The target is a MOSC domain-containing protein from Actinomycetes, possibly a single domain of it.

Target sequence: MGIPIEIVALVVSRRHAFEGRPQDGPRPDPEPVARTEIELRAELGIVGDRYYAQKIHKNAAVTLIDAASLDEVVRVLDLPEPLDPHLARRNIALRGYPIDELAAHRAADGTRVGGRRFAVDSGAGSVVFQANRPANPCAWMDAVLAPGAMRALRGHGGIRATPLTSGVLRLGPAELTLLD

Starting binder: SRERERLHREIRALLREIRALFEEYAAVEASGLSSAEKKRRSAAIRRRIQVAMKRAKVLQDQSKRV

Predicted structure:
């Protein structure tokens, strides 16, 4: 039985936007990065994305963020308008589940805990993910969101994941299922 | 409050200016200018970005107190 969520942004980019110095800003993309759907391939990532089929990046092939974390940035910094979830450059932005809790982490007693497996089904069939380490915010967040955003996102920058199955994800209503 | 709304208008303008400056920086880097000219122009743009970002942060902190 799935947890109701909503996919609110999908981002695919052929270029690494956060390259160089953060004070110089993100690299421009040759084309719009927003998508209404994405194709995932098992163990490879998102078709058309910079990280697709890159062995060195297999555990970070897909990034996901809880859009509620961006709402918290707005509240903590007292920003005058909501933040566009595409600006954080995570592949998948969603609402309805605290996705950061799925990441690999260290327990209070120092024990390493692996990330959770989970599935997302946006109506086109289930895609299974292995959650890996957190996608920690970096200084680029201040450049692309607002001054102070990196600190405001600490612990809530999203997660890195590997797709374990192939499939399609679309914007809008979806279900999240915890598998382990 | 009316003061918080005034601060928010200025913060909004600064954030839009910062984004426009980052676009200008990218255009200089993609241009046909010499390396020396790119370095000079990019340094000036970067300083303006730093000033705008610091100003925006000051105003954000002020609006939280209002």
């Amino acid at each position: 039985m799935g947890i109701p969520i909503e996919i609110v942004a999908l981002v695919v980019s052929r270029r690494h936007a956060f390259e160089g110095r953060p004070q110089d800003g993100p690299r421009p993309d040759p084309e719009p990065v927003a998508r209404t759907e994405i194709e995932l391939r098992a163990e490879l990532g998102i078709v058309g994305d910079r990280y697709y089929a890159q062995k060195i990046h297999k555990n970070a092939a897909v990034t996901l963020i809880d859009a509620a974390s961006l709402d918290e940035v707005v509240r903590v910094l007292d920003l005058p308008e909501p933040l566009d979830p595409h600006l954080a450059r995570r592949n998948i932005a969603l609402r309805g589940y605290p996705i950061d809790e799925l990441a690999a982490h260290r327990a209070a007693d120092g024990t390493r805990v692996g990330g959770r497996r989970f599935a997302v089904d946006s109506g086109a069939g289930s895609v299974v993910f292995q959650a890996n380490r957190p996608a920690n915010p970096c200084a680029w967040m201040d450049a692309v969101l607002a001054p102070g955003a990196m600190r405001a996102l600490r612990g809530h920058g999203g997660i890195r994941a590997t797709p374990l199955t192939s499939g399609v994800l679309r914007l809008g209503p979806a279900e999240l299922t915890l598998l382990d | 409050s009316r003061e918080r709304e005034r601060l928010h208008r200025e913060i909004r303008a600064l954030l839009r200016e910062i984004r426009a400056l980052f676009e200008e920086y990218a255009a200089v880097e993609a241009s046909g200018l010499s390396s020396a000219e790119k370095k000079r122009r990019s340094a000036a743009i970067r300083r303006r970005i730093q000033v705008a970002m610091k100003r925006a942060k000051v105003l954000q902190d002020q609006s939280k107190r209002v």

All structures and binding changes described here are computed predictions, not laboratory measurements.

The first mutant carries S42F, in the binder's second helix, where serine has no steady contact with the target. Predicted affinity rises. Phenylalanine makes no lasting contact either, so any benefit is probably indirect: binder F22 trades target G25 for V144, and binder Y25 gains contact with target P26. This mutant becomes the working design.

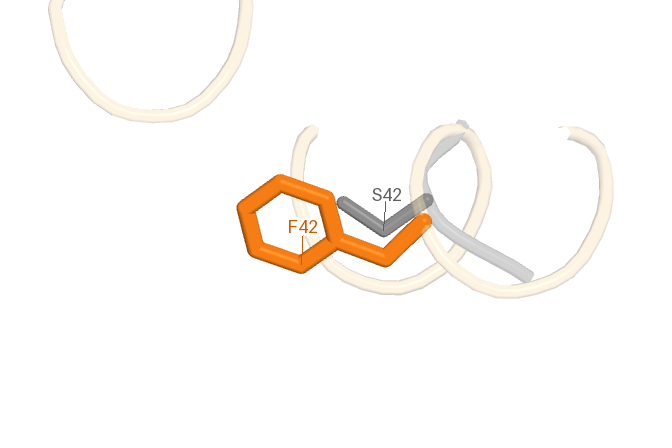
S42F, with no target residue near enough to draw; close-ups show the old side chain in gray, the new in orange and target residues in blue. Only one of the repeated predictions is pictured each time, with dashes for its possible hydrogen bonds; only those that persist from model to model count as bonds in the text.

In the first helix, E29Y replaces a glutamate that forms a salt bridge with target R15. Predicted binding is reduced. Tyrosine hydrogen-bonds to R15 and touches target P28, but binder Y25 loses its hold on target P26. The bulky ring may disturb its neighbor, and E29 stays.

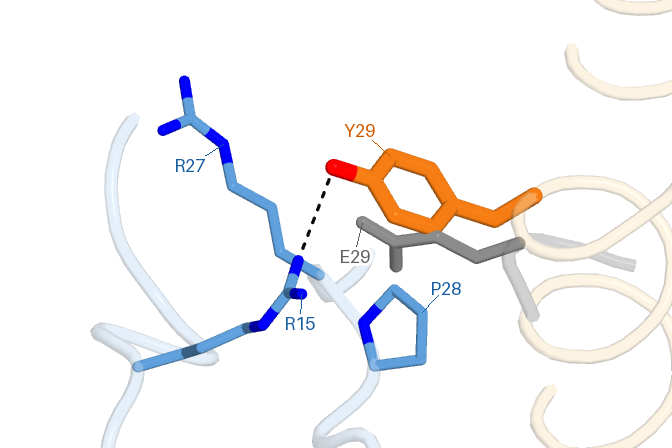
E29Y with target R15, R27 and P28.

Q50I alters a second-helix glutamine that only grazes target Q23. The mutant scores far below the working design in predicted binding and is dropped. Isoleucine also just grazes Q23, while binder K64 loses target L77. These small shifts do not explain so large a fall.

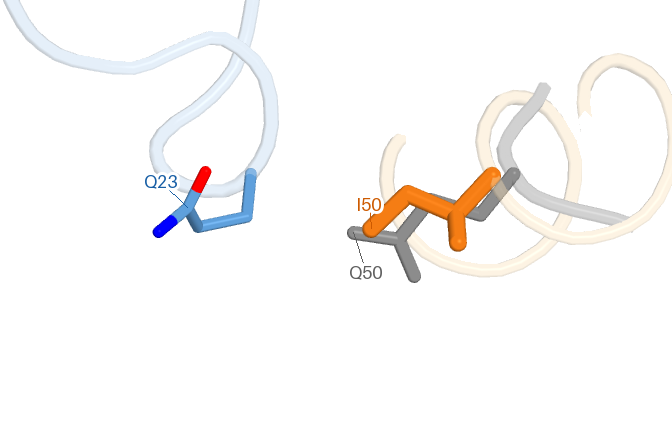
Q50I beside target Q23.

Binder Y25 lies against target P26 and P28 and hydrogen-bonds to the P26 backbone. With Y25R, predicted binding is improved. Arginine rests against target D24 and forms a salt bridge with it, although the bridge between binder E29 and target R15 disappears. A long, positive side chain plausibly suits this acidic spot, and R25 joins F42 in the working design.

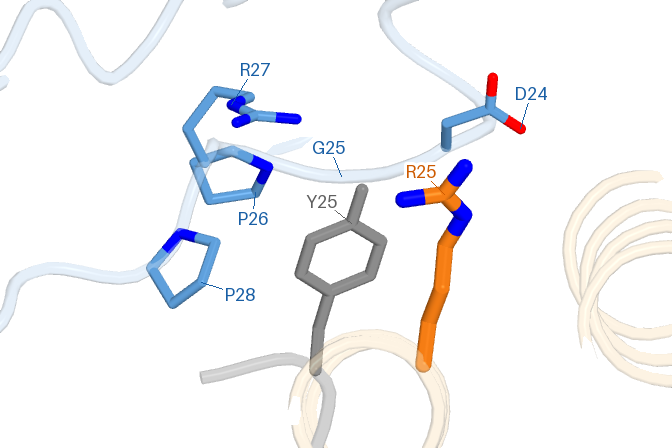
Y25R with target D24 through P28.

One helical turn away, F22L swaps out a ring that touches target D24, G25, P26 and A143. Predicted affinity falls. Leucine reaches only P26, which suggests that a broad aromatic face is needed to span these separate stretches of the target. F22 is retained.

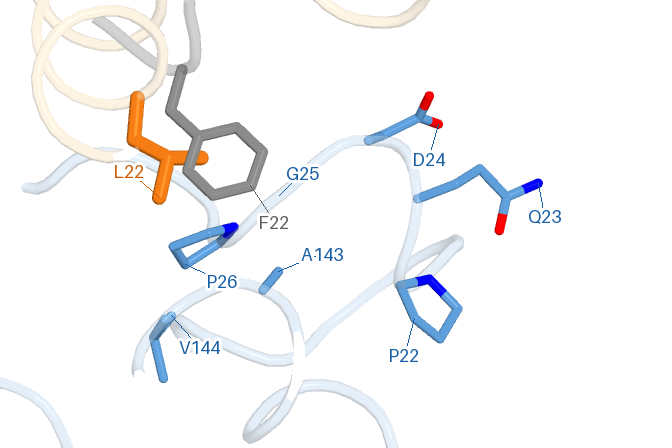
F22L with target P22 through P26, A143 and V144.

The next mutant, H8L, changes a first-helix histidine that touches target D78 and P80 and hydrogen-bonds to both the side chain and backbone of D78. Predicted binding is sharply reduced. Leucine keeps the P80 contact but cannot form those hydrogen bonds, and binder Q60 also loses target L79. The polar link to D78 appears to be an anchor, so H8 remains.

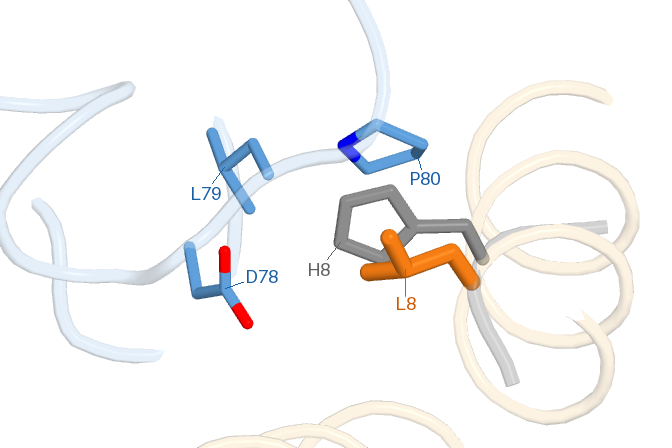
H8L with target D78, L79 and P80.

R2E reverses a charge near the binder's N-terminus, where arginine has no consistent target partner. Predicted binding is essentially unchanged. Glutamate finds no partner either, so the charge here probably matters little to the interface. The swap is not kept.

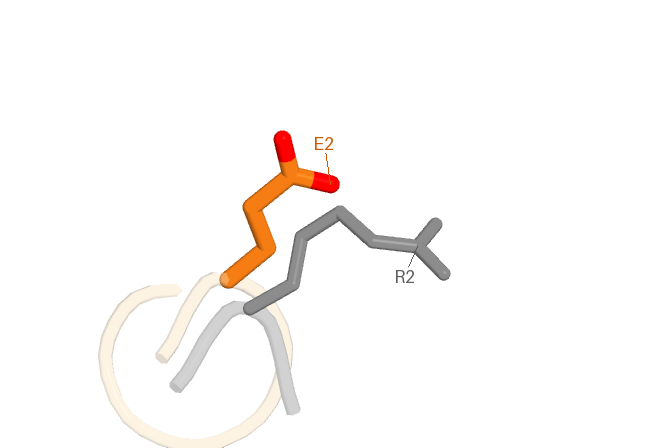
R2E, with no target residue close enough to show.

Near the end of the second helix, S63R replaces a serine that hydrogen-bonds to target D78. The mutant scores below the working design in predicted affinity. Arginine forms a salt bridge with D78 and hydrogen bonds to the target backbone at L77 and D78, but binder H8 loses its own bonds to D78. The newcomer seems to displace a more valuable interaction, and serine stays.

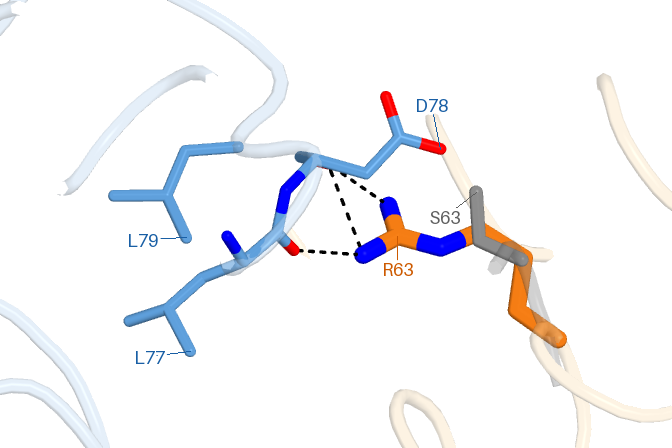
S63R with target L77, D78 and L79.

Q50I is now tried in the design containing R25, where binder Q50 rests against target Q23. Predicted affinity rises. Isoleucine keeps that contact, binder R46 also settles against Q23, and binder R25 gains a hydrogen bond to the target D24 backbone. Only Y25R separates this mutant from the earlier Q50I, so the swap's value appears to depend on how the neighboring interface is seated. I50 enters the working design.

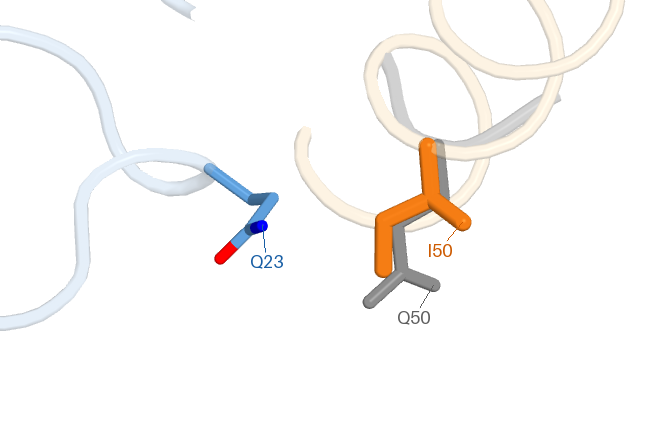
Q50I and target Q23, in the binder carrying R25.

Next door, binder I49 also leans on target Q23. With I49L, predicted binding is reduced. Leucine only brushes Q23 and D24, and binder M53 loses target D142. The two side chains are the same size, so isoleucine's branching probably gives the better fit, and it is retained.

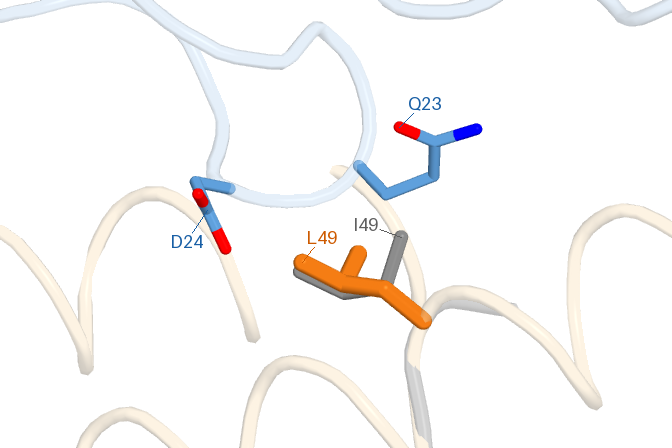
I49L with target Q23 and D24.

A26L enlarges a first-helix alanine that touches target P28. Predicted affinity holds about level. Leucine meets the same proline, so the extra bulk seems to be tolerated without adding much. The working design keeps alanine.

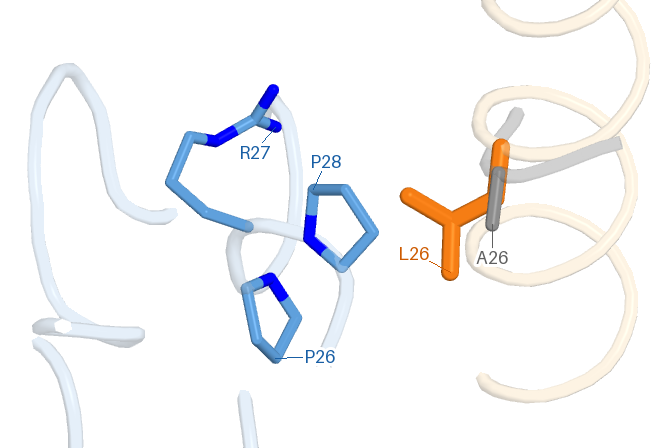
A26L with target P26, R27 and P28.

Close to the binder's C-terminus, K64 lies against target L77. The K64W mutant scores below the working design in predicted binding and is set aside. Tryptophan loses L77 and makes only glancing contact with target V76 and D78. Lysine's flexible chain can probably follow this surface more closely than a rigid ring can.

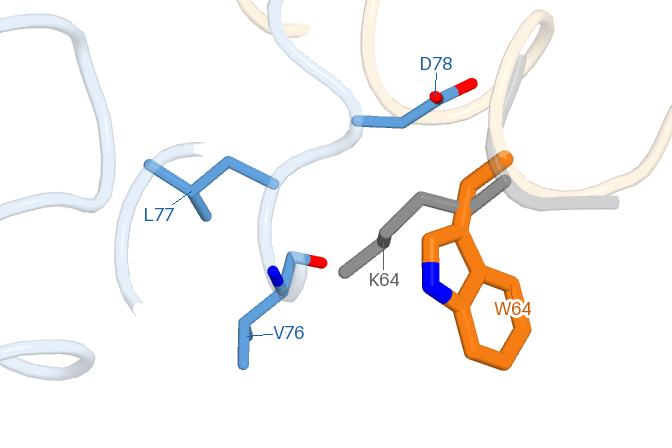
K64W with target V76, L77 and D78.

R25K changes the binder arginine that now touches target D24 and hydrogen-bonds to its backbone. Predicted binding stays much the same. Lysine bonds to the target backbone at D24 and G25 and touches P28, while binder E29 regains its salt bridge with target R15. Either long, positive residue seems to serve, and arginine remains.

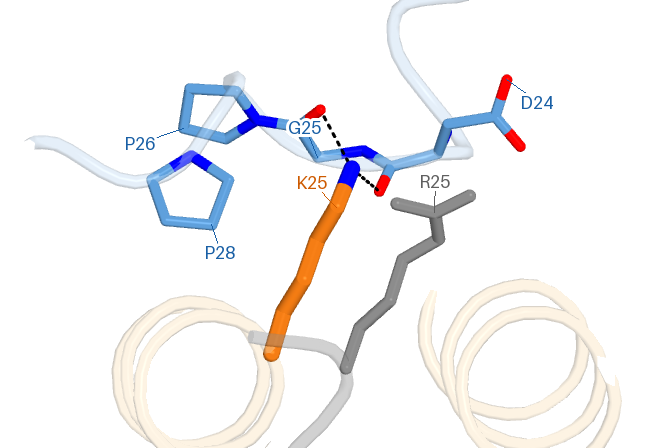
R25K with target D24, G25, P26 and P28.

E29G removes a binder side chain that, in the working design, merely skims target P28. Predicted affinity hardly moves. Glycine has no steady target contact, and with the R15 salt bridge already absent there was probably little to lose. The swap is not carried forward.

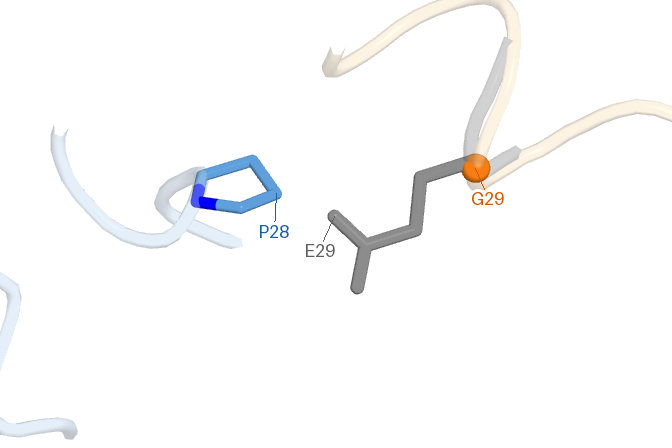
E29G beside target P28.

F22Y adds a hydroxyl to the binder ring lying across target G25, P26 and A143. The mutant scores about level with the working design in predicted binding. Tyrosine keeps those contacts, reaches target D24 and hydrogen-bonds to the A143 backbone, but binder I49 and M53 lose target Q23 and D142, respectively. The gains and losses may cancel, with the shared ring doing the main work. F22 stays.

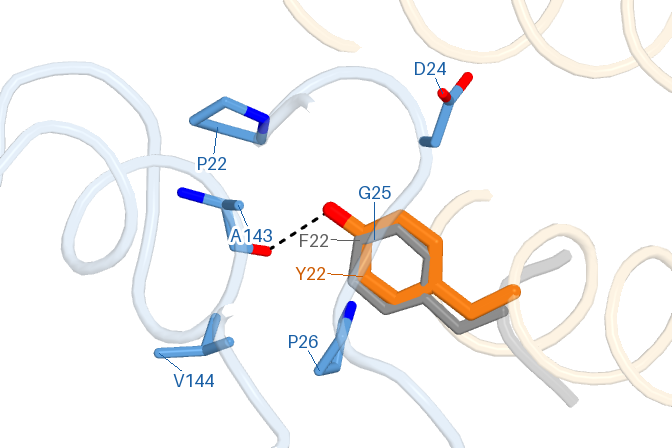
F22Y with target P22, D24, G25, P26, A143 and V144.

In the second helix, M53F replaces a methionine touching target D142 and A143. Predicted affinity falls. Phenylalanine keeps D142 but trades A143 for P147, and binder R25 loses its hydrogen bond to the target D24 backbone. A pliable side chain seems to fit here better than a ring, so methionine is kept.

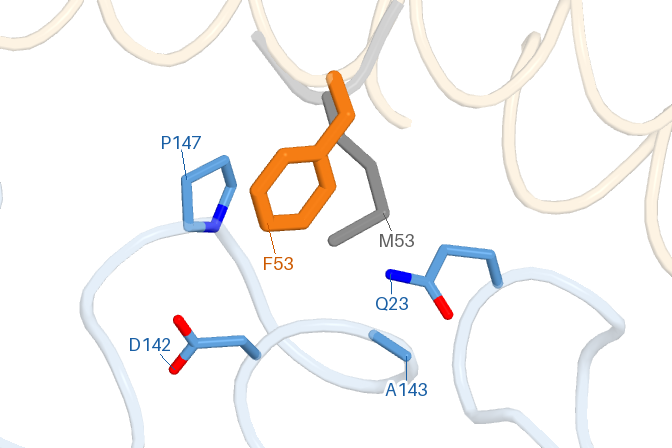
M53F with target Q23, D142, A143 and P147.

The best design overall carries Y25R, S42F and Q50I. Its predicted binding is far better than that of the starting binder, and its interface is modelled with confidence.

Final binder: SRERERLHREIRALLREIRALFEERAAVEASGLSSAEKKRRFAAIRRRIIVAMKRAKVLQDQSKRV

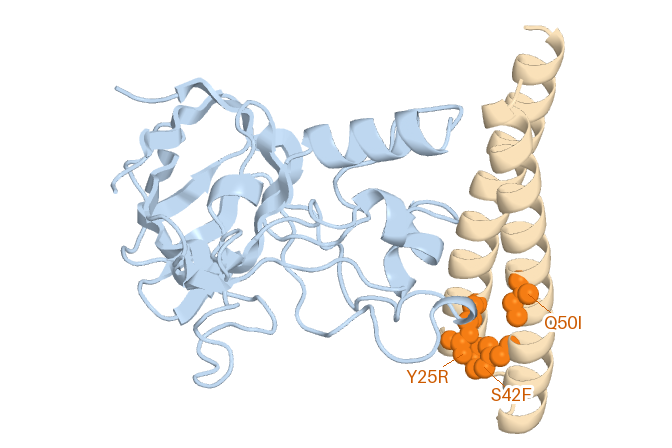
The final complex, with the target in pale blue, the binder in pale orange and the changed side chains as orange spheres.

For this target, the predictions favor a binder that holds both the loop around D78 and the surface formed by Q23 through P28 and D142 through P147. At the loop, they favor histidine at binder position 8 to hydrogen-bond with target D78, a small serine at 63 that leaves those bonds intact, and lysine at 64 against target L77. Binder R4, R12 and R16 add salt bridges to target D78 and E81, though their importance is untested.

On the other surface, the predictions favor an aromatic ring at binder position 22, arginine or lysine at 25 near target D24, isoleucine at 49 against target Q23, and flexible methionine at 53. Isoleucine at 50 is favored with R25 but strongly disfavored with Y25, and phenylalanine at 42 helps without steady target contact. The swaps to avoid are leucine at 8, 22 or 49, arginine at 63, and the bulky rings tried at 29, 53 and 64. A new contact is not enough to improve predicted binding, especially when it comes at the expense of an existing one.